# Mutating a nanobody against a strand and helix of a Dietzia oxidoreductase

This site presents two kinds of chemistry side by side: a β-strand with backbone groups available for hydrogen bonding, and a helix that mixes hydrophobic and charged side chains. The target is an LLM class flavin-dependent oxidoreductase from an unclassified Dietzia, and the sequence may represent only part of the protein.

Target sequence: TEAPTARIDKPQVMAGINVIVADTDEEAQREFTTLQQMFLDLRAGRRRKIQPPVDPAQFAGSSPGMLEISAVGSPETVKAQLDEFVERTGADELITVTYAFDPAVRNRSIELLAELWF

Starting nanobody (VHH): QVQLQESGGGLVQAGGSLRLSCAASGNIDDIIIMGWYRQAPGKERELVASIAIRGKTNYADSVKGRFTISRDNAKNTVYLQMNSLKPEDTAVYYCAALDAQGPVFRIGRRGFFDYWGQGTQVTVSS

Folding the sequences together gives this model.
């Protein structure tokens, strides 16, 4: 008998990636600045509460380091980024991390991400 | 934990209709998407339709125009109205749900719903 349960096939390769999906690339890049600030604070030894978004221009030309493993944008942009990431890594399962200052933005991003995968 | 219970399956002649129901219970406050999948003998499970908590719906191309997904938020129940049924719609239909309780999610190639029902058989005969 093959009744499916609340489980997925065991993965052989798991890969992690930061994800922010918004209605537009511009919105997503603005929301992503919260994570960019968190990473800068970490490197500087600063500990702060999660910060609201700032103008993305503050990060123009910055090398993102570990933030290069991120998919940020509209649904179309993120789908392309995730497809490339899966192809490059061979991942069977993704572990996504979505940080946003406003929980509603985080939840919206997760809803859009789920819609991309289905 | 979330529990999902499907109902409404059965045997129907081609051209007929059925309505599937999926009731969610347990820790349901954070459910953000529910959907229906189906699996025919010898085939992989495939998405049929999904509905987000804010009402956006998606459908597989093979069912567009014939199936309608809807949600009664007061009852935490999702419905799949299946009209103009064809023999190729014969499958076990599964309800699935995703919740959002933190910033970290795991997703696989075929989706990332963590909660699944036991399935209900739909058989469409000529």
């Amino acid at each position: 008998t093959e009744a499916p349960t609340a489980r997925i096939d065991k993965p052989q390769v798991m890969a992690g990636i930061n994800v922010i999906v918004a209605d537009t690339d511009e919105e997503a890049q603005r929301e992503f600045t919260t994570l960019q600030q968190m990473f800068l604070d970490l490197r500087a030894g600063r500990r702060r509460k999660i910060q609201p978004p700032v103008d993305p221009a503050q990060f123009a030309g910055s090398s993102p380091g570990m933030l290069e493993i991120s998919a940020v944008g509209s649904p179309e942009t993120v789908k392309a980024q995730l497809d490339e990431f899966v192809e490059r890594t061979g991942a069977d399962e993704l572990i996504t991390v979505t940080y946003a200052f406003d929980p509603a933005v985080r939840n919206r991003s997760i809803e859009l991400l789920a819609e991309l995968w289905f | 934990q979330v529990q999902l219970q499907e109902s409404g399956g059965g045997l129907v002649q081609a051209g007929g209709s059925l309505r599937l129901s999926c009731a969610a219970s347990g820790n349901i406050d954070d459910i953000i998407i529910m959907g229906w999948y189906r699996q025919a003998p010898g085939k992989e499970r495939e998405l049929v339709a999904s509905i987000a908590i804010r009402g956006k719906t998606n459908y597989a191309d093979s069912v567009k125009g014939r199936f309608t997904i809807s949600r009664d938020n007061a009852k935490n129940t999702v419905y799949l109205q299946m009209n103009s049924l064809k023999p190729e719609d014969t499958a076990v239909y599964y309800c699935a749900a995703l919740d959002a309780q933190g910033p970290v999610f795991r997703i696989g190639r075929r989706g990332f719903f963590d909660y699944w029902g036991q399935g209900t058989q739909v058989t469409v005969s000529s």

Every structure and binding outcome here is computed, with no experimental measurement. Numbering is sequential along each chain, and residues belong to the nanobody unless identified as the target's.

In the starting design, which is the first running best, CDR3 pairs with the target strand and reaches across to the helix. CDR1, CDR2 and framework Leu47 meet the helix and its end.

## I33V+V104N

CDR1 Ile33 rests against target Ala114, while CDR3 Val104 grazes target Ile95, Thr96 and Val97. With I33V+V104N, the design scores below the running best and is dropped. No reliable binding arrangement emerges, so a loss of hydrophobic surface is only a possible cause.

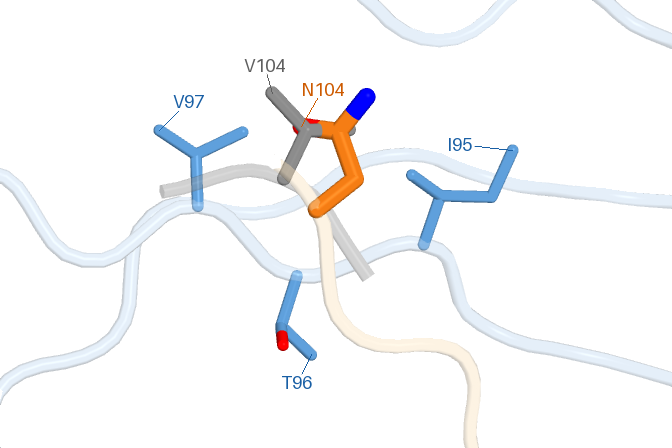
V104N is shown beside target Ile95, Thr96 and Val97, with the old side chain gray, the new one orange and target residues blue. In every panel, a dashed line is a polar contact in that particular model; the discussion ignores those that don't recur across predictions.

## R106D

R106D reverses the charge of CDR3 Arg106, which contacts target Met14 and forms a salt bridge with target Glu93. Predicted affinity decreases, and arginine stays. The variant cannot be placed with confidence, but repulsion between aspartate and target Glu93 is a plausible reason.

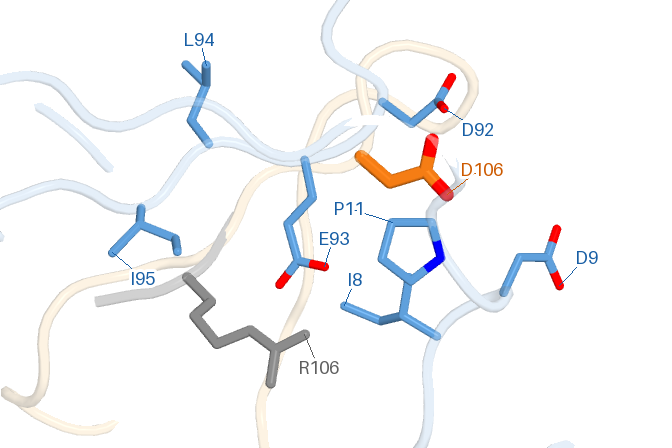
R106D is overlaid on the earlier design's pose, near target Asp92, Glu93 and Ile95.

## I33G+R110Q

I33G+R110Q removes the side chain touching target Ala114 and neutralizes CDR3 Arg110, which has no lasting partner. The pair is expected to hurt and is discarded. The variant's placement is uncertain. Glycine may leave a gap or loosen CDR1, although its effect is not isolated.

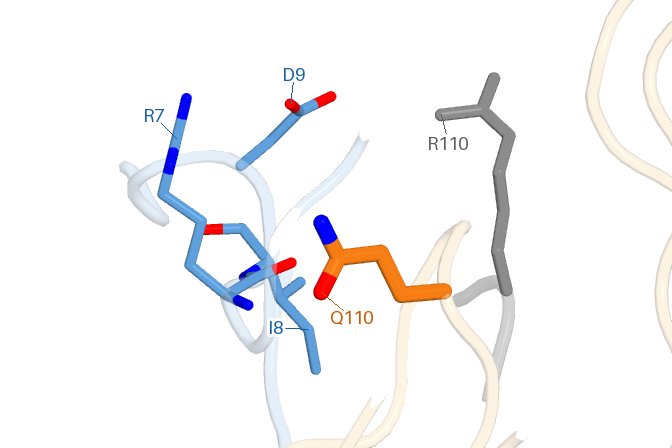
R110Q appears with target Arg7, Ile8 and Asp9.

## A52N+F105R

CDR2 Ala52 lightly touches target Glu115, and CDR3 Phe105 lies against target Ile110 while its backbone bonds to target Thr96. A52N+F105R leaves predicted binding about unchanged and is not adopted.

Asn52 hydrogen-bonds to target Glu111 and Glu115. Arg105 keeps the strand pairing but loses the contact with target Ile110, and Lys56 and Phe112 also give up some packing. Polar gains may offset these losses.

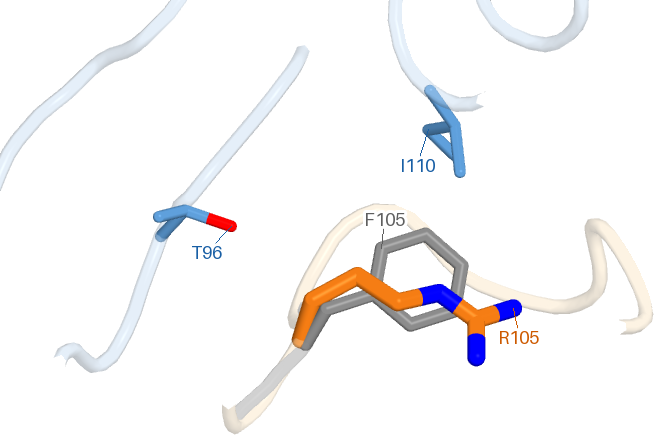
F105R is drawn with target Thr96 and Ile110.

## F105P+F112I

F105P+F112I replaces the strand-pairing Phe105 and CDR3 Phe112, which sits against target Trp117 and Phe118. Predicted binding is reduced, so neither mutation is kept. No dependable complex results. Proline lacks an amide hydrogen and could disrupt pairing with target Thr96, though F112I may also contribute.

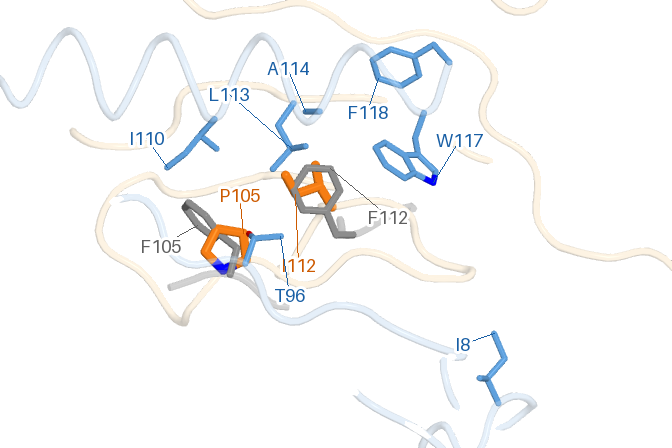
F105P+F112I is shown with target Thr96, Ile110, Trp117 and Phe118.

## A100L+Y115H

In CDR3, Ala100 skims target Asn107 and Ile110, and Tyr115 makes no consistent contact. With A100L+Y115H, predicted binding is essentially unchanged, and the running best stands.

Leu100 fits more closely against both target residues, and Val104 settles onto target Ile95 and Val97. However, Pro103 loses its backbone bond to target Thr98, which may cancel the added packing.

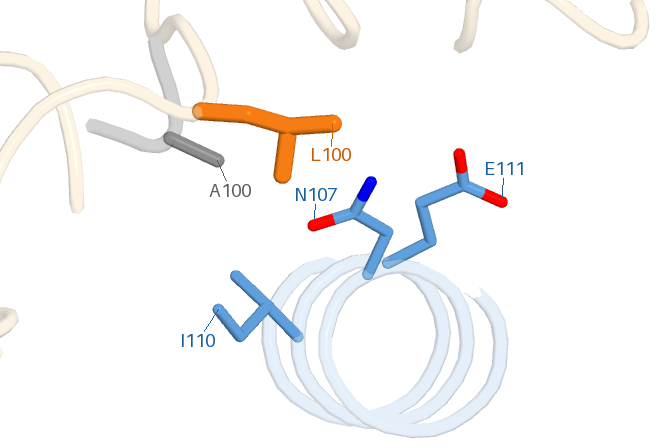
A100L is shown beside target Asn107, Ile110 and Glu111.

## G108T+F112M

CDR3 Gly108 only brushes target Asp92, Glu93 and Trp117, while Phe112 meets target Trp117 and Phe118. With G108T+F112M, the design scores far above the running best and replaces it.

The nanobody shifts on the target. Thr108 rests against target Glu93, Met112 reaches target Leu113 and Ala114, and Ala52 meets target Glu111. Flexible methionine may fit the helix better than a rigid ring, and threonine may steady the loop, but this design cannot apportion the gain.

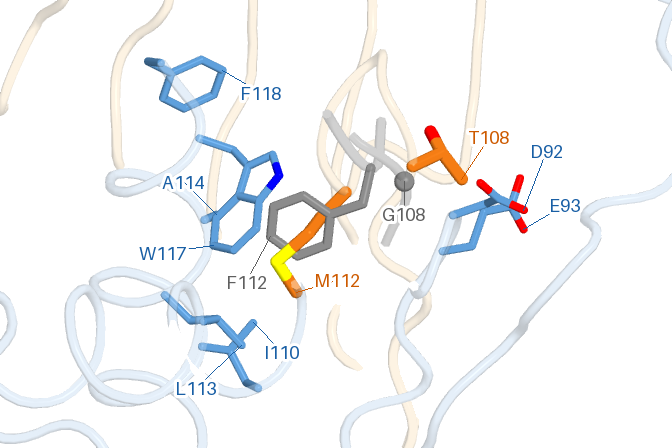
G108T+F112M appears among target Glu93, Leu113, Ala114, Trp117 and Phe118.

## F105H+I107L

Phe105 still contacts target Thr96 and Ile110. CDR3 Ile107 pairs with the backbone of target Leu94 and nestles among target Leu94, Thr96, Leu113 and Trp117. With F105H+I107L, predicted affinity increases, and both mutations carry forward.

Both new residues retain these contacts. Elsewhere, Asn58 meets target Phe118 and Thr108 gains a backbone hydrogen bond to target Trp117, while Ala52 leaves target Glu111. A subtle improvement in fit is possible, but the contacts give no clear explanation.

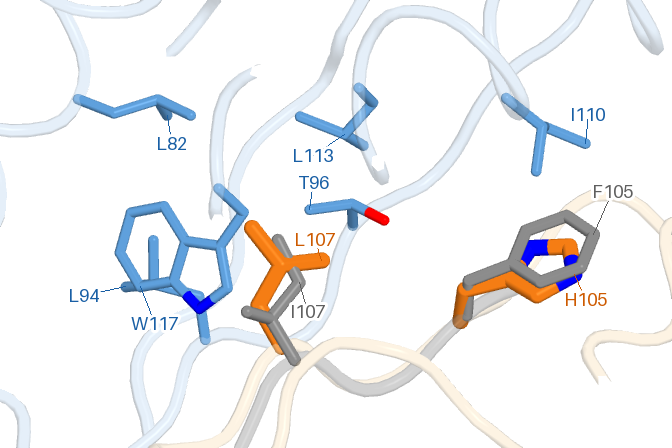
F105H+I107L is drawn with target Leu94, Thr96, Ile110, Leu113 and Trp117.

## I32F+L98R

CDR1 Ile32 lies against target Ile110 and Glu111, and CDR3 Leu98 grazes target Ile110 and Ala114. The I32F+L98R design scores far below the running best and is discarded.

Phe32 keeps the same partners, but Arg98 makes no lasting contact, and Ile33 leaves target Glu111. A charge beside this hydrophobic patch may be costly, or the larger ring may crowd its neighbours.

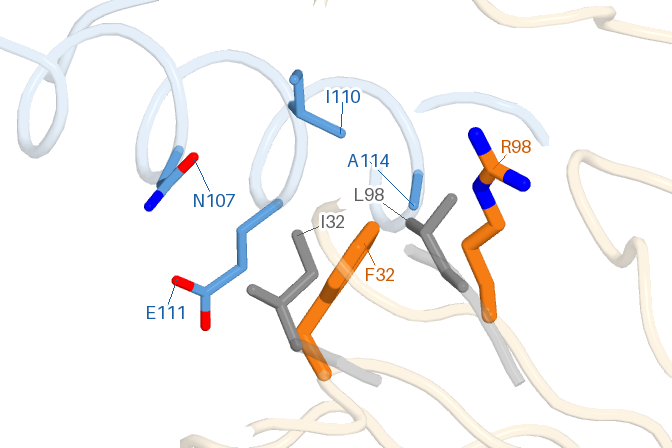
I32F+L98R is shown with target Asn107, Ile110, Glu111 and Ala114.

## R54K

R54K alters CDR2 Arg54, which forms a salt bridge with target Glu111 but also lies near the positive target Arg108. Predicted binding is about unchanged, and arginine remains. Lys54 has no regular partner, so losing the attraction may be balanced by relieving the repulsion.

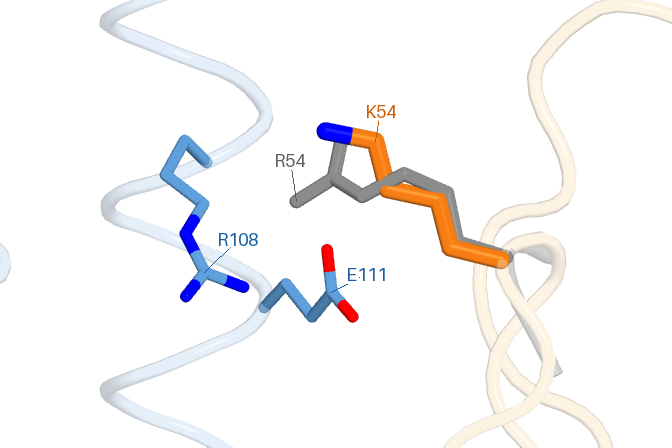
R54K appears beside target Arg108 and Glu111.

## T108W+G111V

T108W+G111V enlarges two CDR3 residues: Thr108, which contacts target Glu93 and Trp117, and Gly111, which just reaches target Trp117. Predicted affinity decreases, and the pair is dropped.

Trp108 still meets target Glu93 but loses the backbone bond to target Trp117, and Val111 gains no packing. Leu107 also stops packing against target Leu94. The added bulk may distort the loop enough to outweigh new contacts elsewhere.

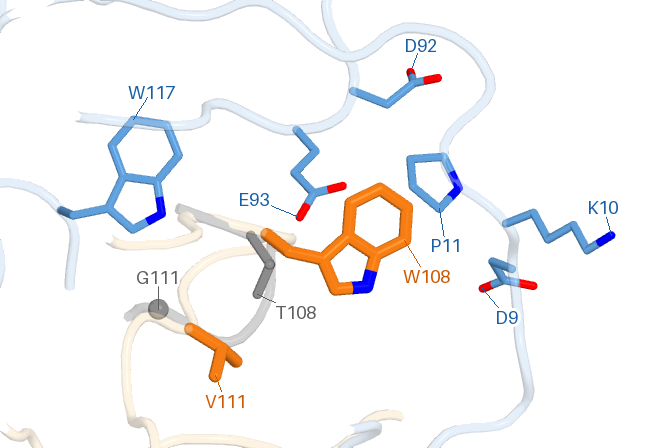
T108W+G111V is drawn with target Asp92, Glu93 and Trp117.

## T108S+F113Y

T108S+F113Y removes a methyl group beside target Glu93 and adds a hydroxyl to CDR3 Phe113, which rests on target Phe118. Predicted binding is greatly reduced, so neither mutation is kept.

Ser108 preserves threonine's contacts, whereas Tyr113, Ser50 and Asn58 all lose target Phe118. The hydroxyl may fit poorly at this nonpolar contact, although a cost from serine cannot be excluded.

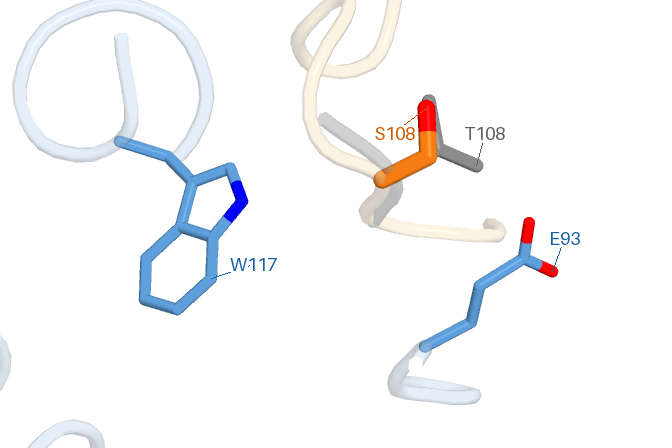
T108S is shown with target Glu93 and Trp117.

## R54S+P103I

Arg54 pairs with target Glu111, while CDR3 Pro103 touches target Tyr99 and bonds to the backbone of target Thr98. The R54S+P103I design scores about level with the running best and is not adopted.

Ser54 hydrogen-bonds to target Glu111. Ile103 keeps the backbone bond and moves its packing to target Val97 and Thr98. These contacts appear to substitute adequately for the old ones.

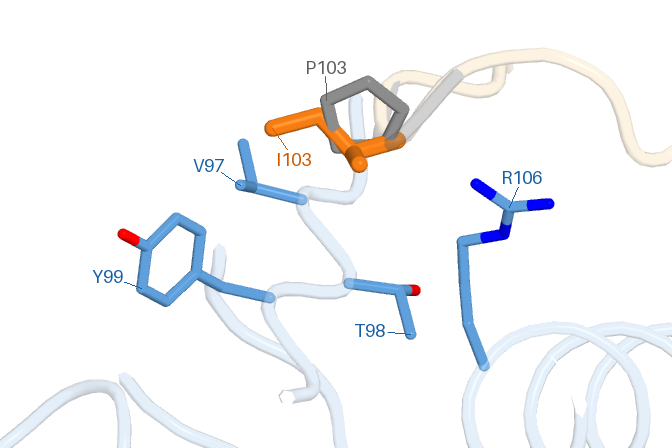
P103I appears with target Val97, Thr98 and Tyr99.

## Q101S

Q101S shortens CDR3 Gln101, which only brushes target Arg106. Predicted binding is improved, and the design becomes the running best.

The Ser101 backbone now hydrogen-bonds to target Arg106. Asp30 gains a salt bridge to that arginine and a hydrogen bond to target Asn107, and Ala100 meets target Ile110, although Ser50 and Asn58 leave target Phe118. The smaller side chain probably lets both loops approach the start of the helix.

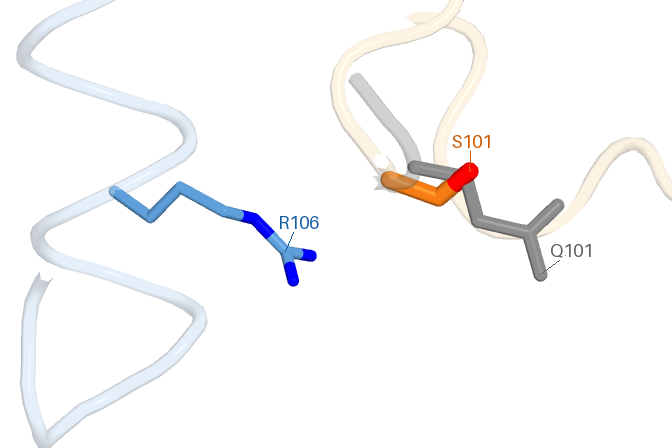
Q101S is shown beside target Arg106.

## R106Q

R106Q neutralizes the nanobody's own Arg106, which forms a salt bridge with target Glu93 and now touches target Ile95. Predicted affinity holds about steady, and arginine is retained. Gln106 hydrogen-bonds to target Glu93 and contacts target Met14. Together with R106D, this suggests that a neutral donor suffices here but a negative charge is disfavored.

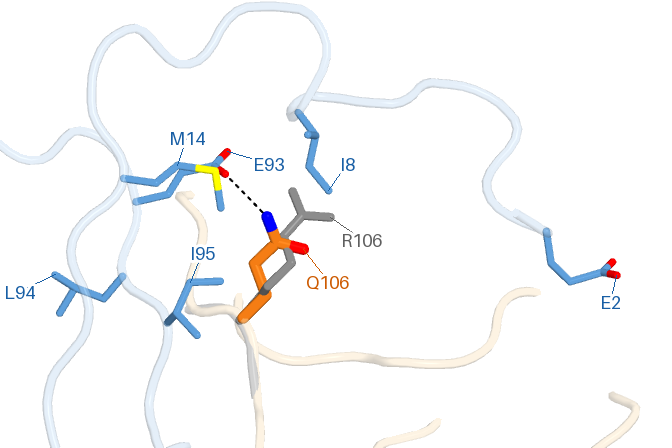
R106Q is drawn with target Met14, Glu93 and Ile95.

## I33Y+T108G

Ile33 now only skims target Glu111 and Ala114, while Thr108 contacts target Glu93 and Trp117. I33Y+T108G is expected to hurt and is set aside.

Tyr33 lies against target Ala114 and Glu115. Gly108 keeps the backbone bond to target Trp117 but loses target Glu93. Lost packing and a looser loop could explain the result, though tyrosine may carry its own cost.

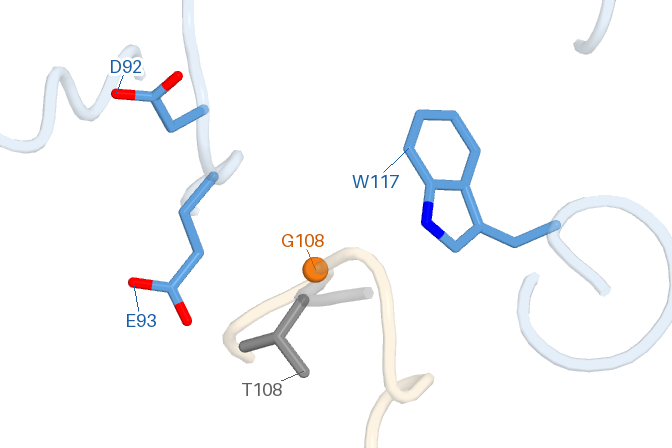
T108G appears with target Asp92, Glu93 and Trp117.

## D30G+R109L

CDR1 Asp30 engages target Arg106 and Asn107, whereas CDR3 Arg109 has no consistent partner. With D30G+R109L, predicted affinity decreases, and both original residues stay.

Neither replacement holds a contact, and the Ser101 bond to target Arg106 disappears along with Ala100's packing against target Asn107. Disruption of this polar network is the likely cause, although D30G is not tested alone.

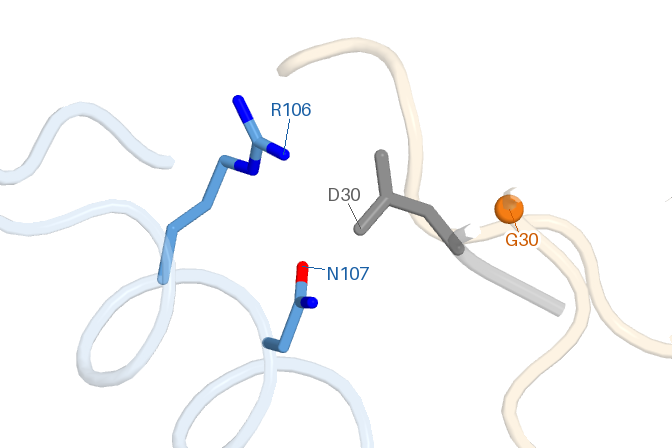
D30G is shown beside target Arg106 and Asn107.

## G102S+V104E

CDR3 Gly102 lightly touches target Arg106 and Ile110, and Val104 grazes target Ile95, Thr96 and Val97. G102S+V104E leaves predicted binding about unchanged and is not carried forward.

Glu104 rests against target Ile95, while Ser102 finds no partner. Ser101, Pro103 and Arg106 each lose a contact, so the contacts do not readily explain the level result.

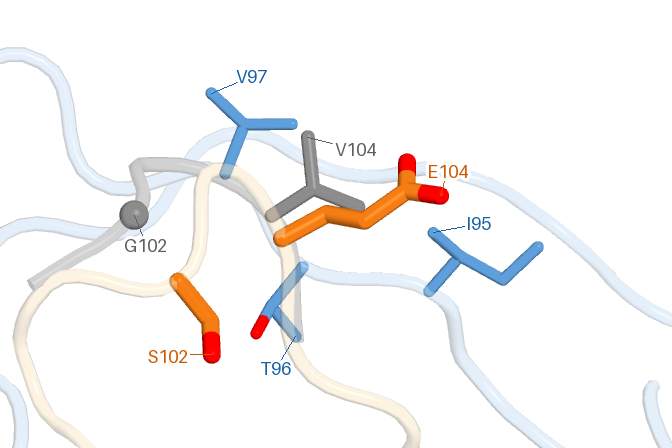
G102S+V104E is drawn with target Ile95, Thr96 and Val97.

## The resulting design and what the target favors

The best design overall carries Q101S+F105H+I107L+G108T+F112M. It scores far above the starting nanobody, and its interface is predicted with confidence.

Final sequence: QVQLQESGGGLVQAGGSLRLSCAASGNIDDIIIMGWYRQAPGKERELVASIAIRGKTNYADSVKGRFTISRDNAKNTVYLQMNSLKPEDTAVYYCAALDASGPVHRLTRRGMFDYWGQGTQVTVSS

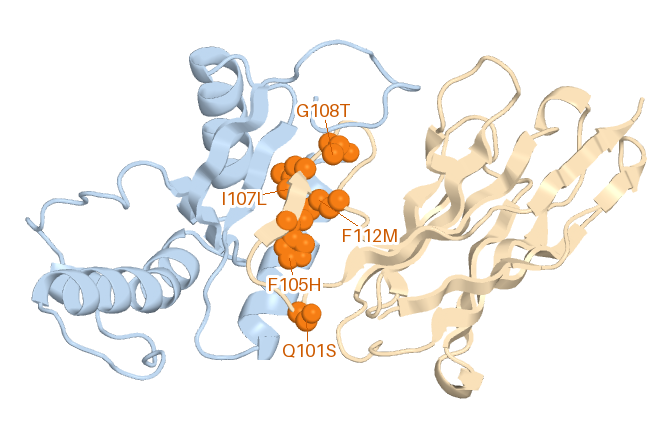
The whole final complex is shown with the target pale blue, the nanobody pale orange and the side chains that differ from the start as orange spheres.

The predictions favor a CDR3 whose backbone at positions 103, 105 and 107 pairs with target Thr98, Thr96 and Leu94. Close packing surrounds this pairing: Ile32 and His105 against target Ile110, Leu107 between strand and helix, flexible Met112 against target Leu113 and Ala114, and Leu47 and Phe113 against target Phe118.

At the polar edges, they favor Asp30 and a small Ser101 near target Arg106, with compact Thr108 and either arginine or glutamine at position 106 facing target Glu93. Position 54 appears tolerant.

The clearest thing to avoid is aspartate at nanobody position 106. On evidence from paired mutations only, the predictions also disfavor proline at 105, arginine at 98, tyrosine at 113, added bulk at 32, 108 and 111, and replacing Asp30 or Ile33.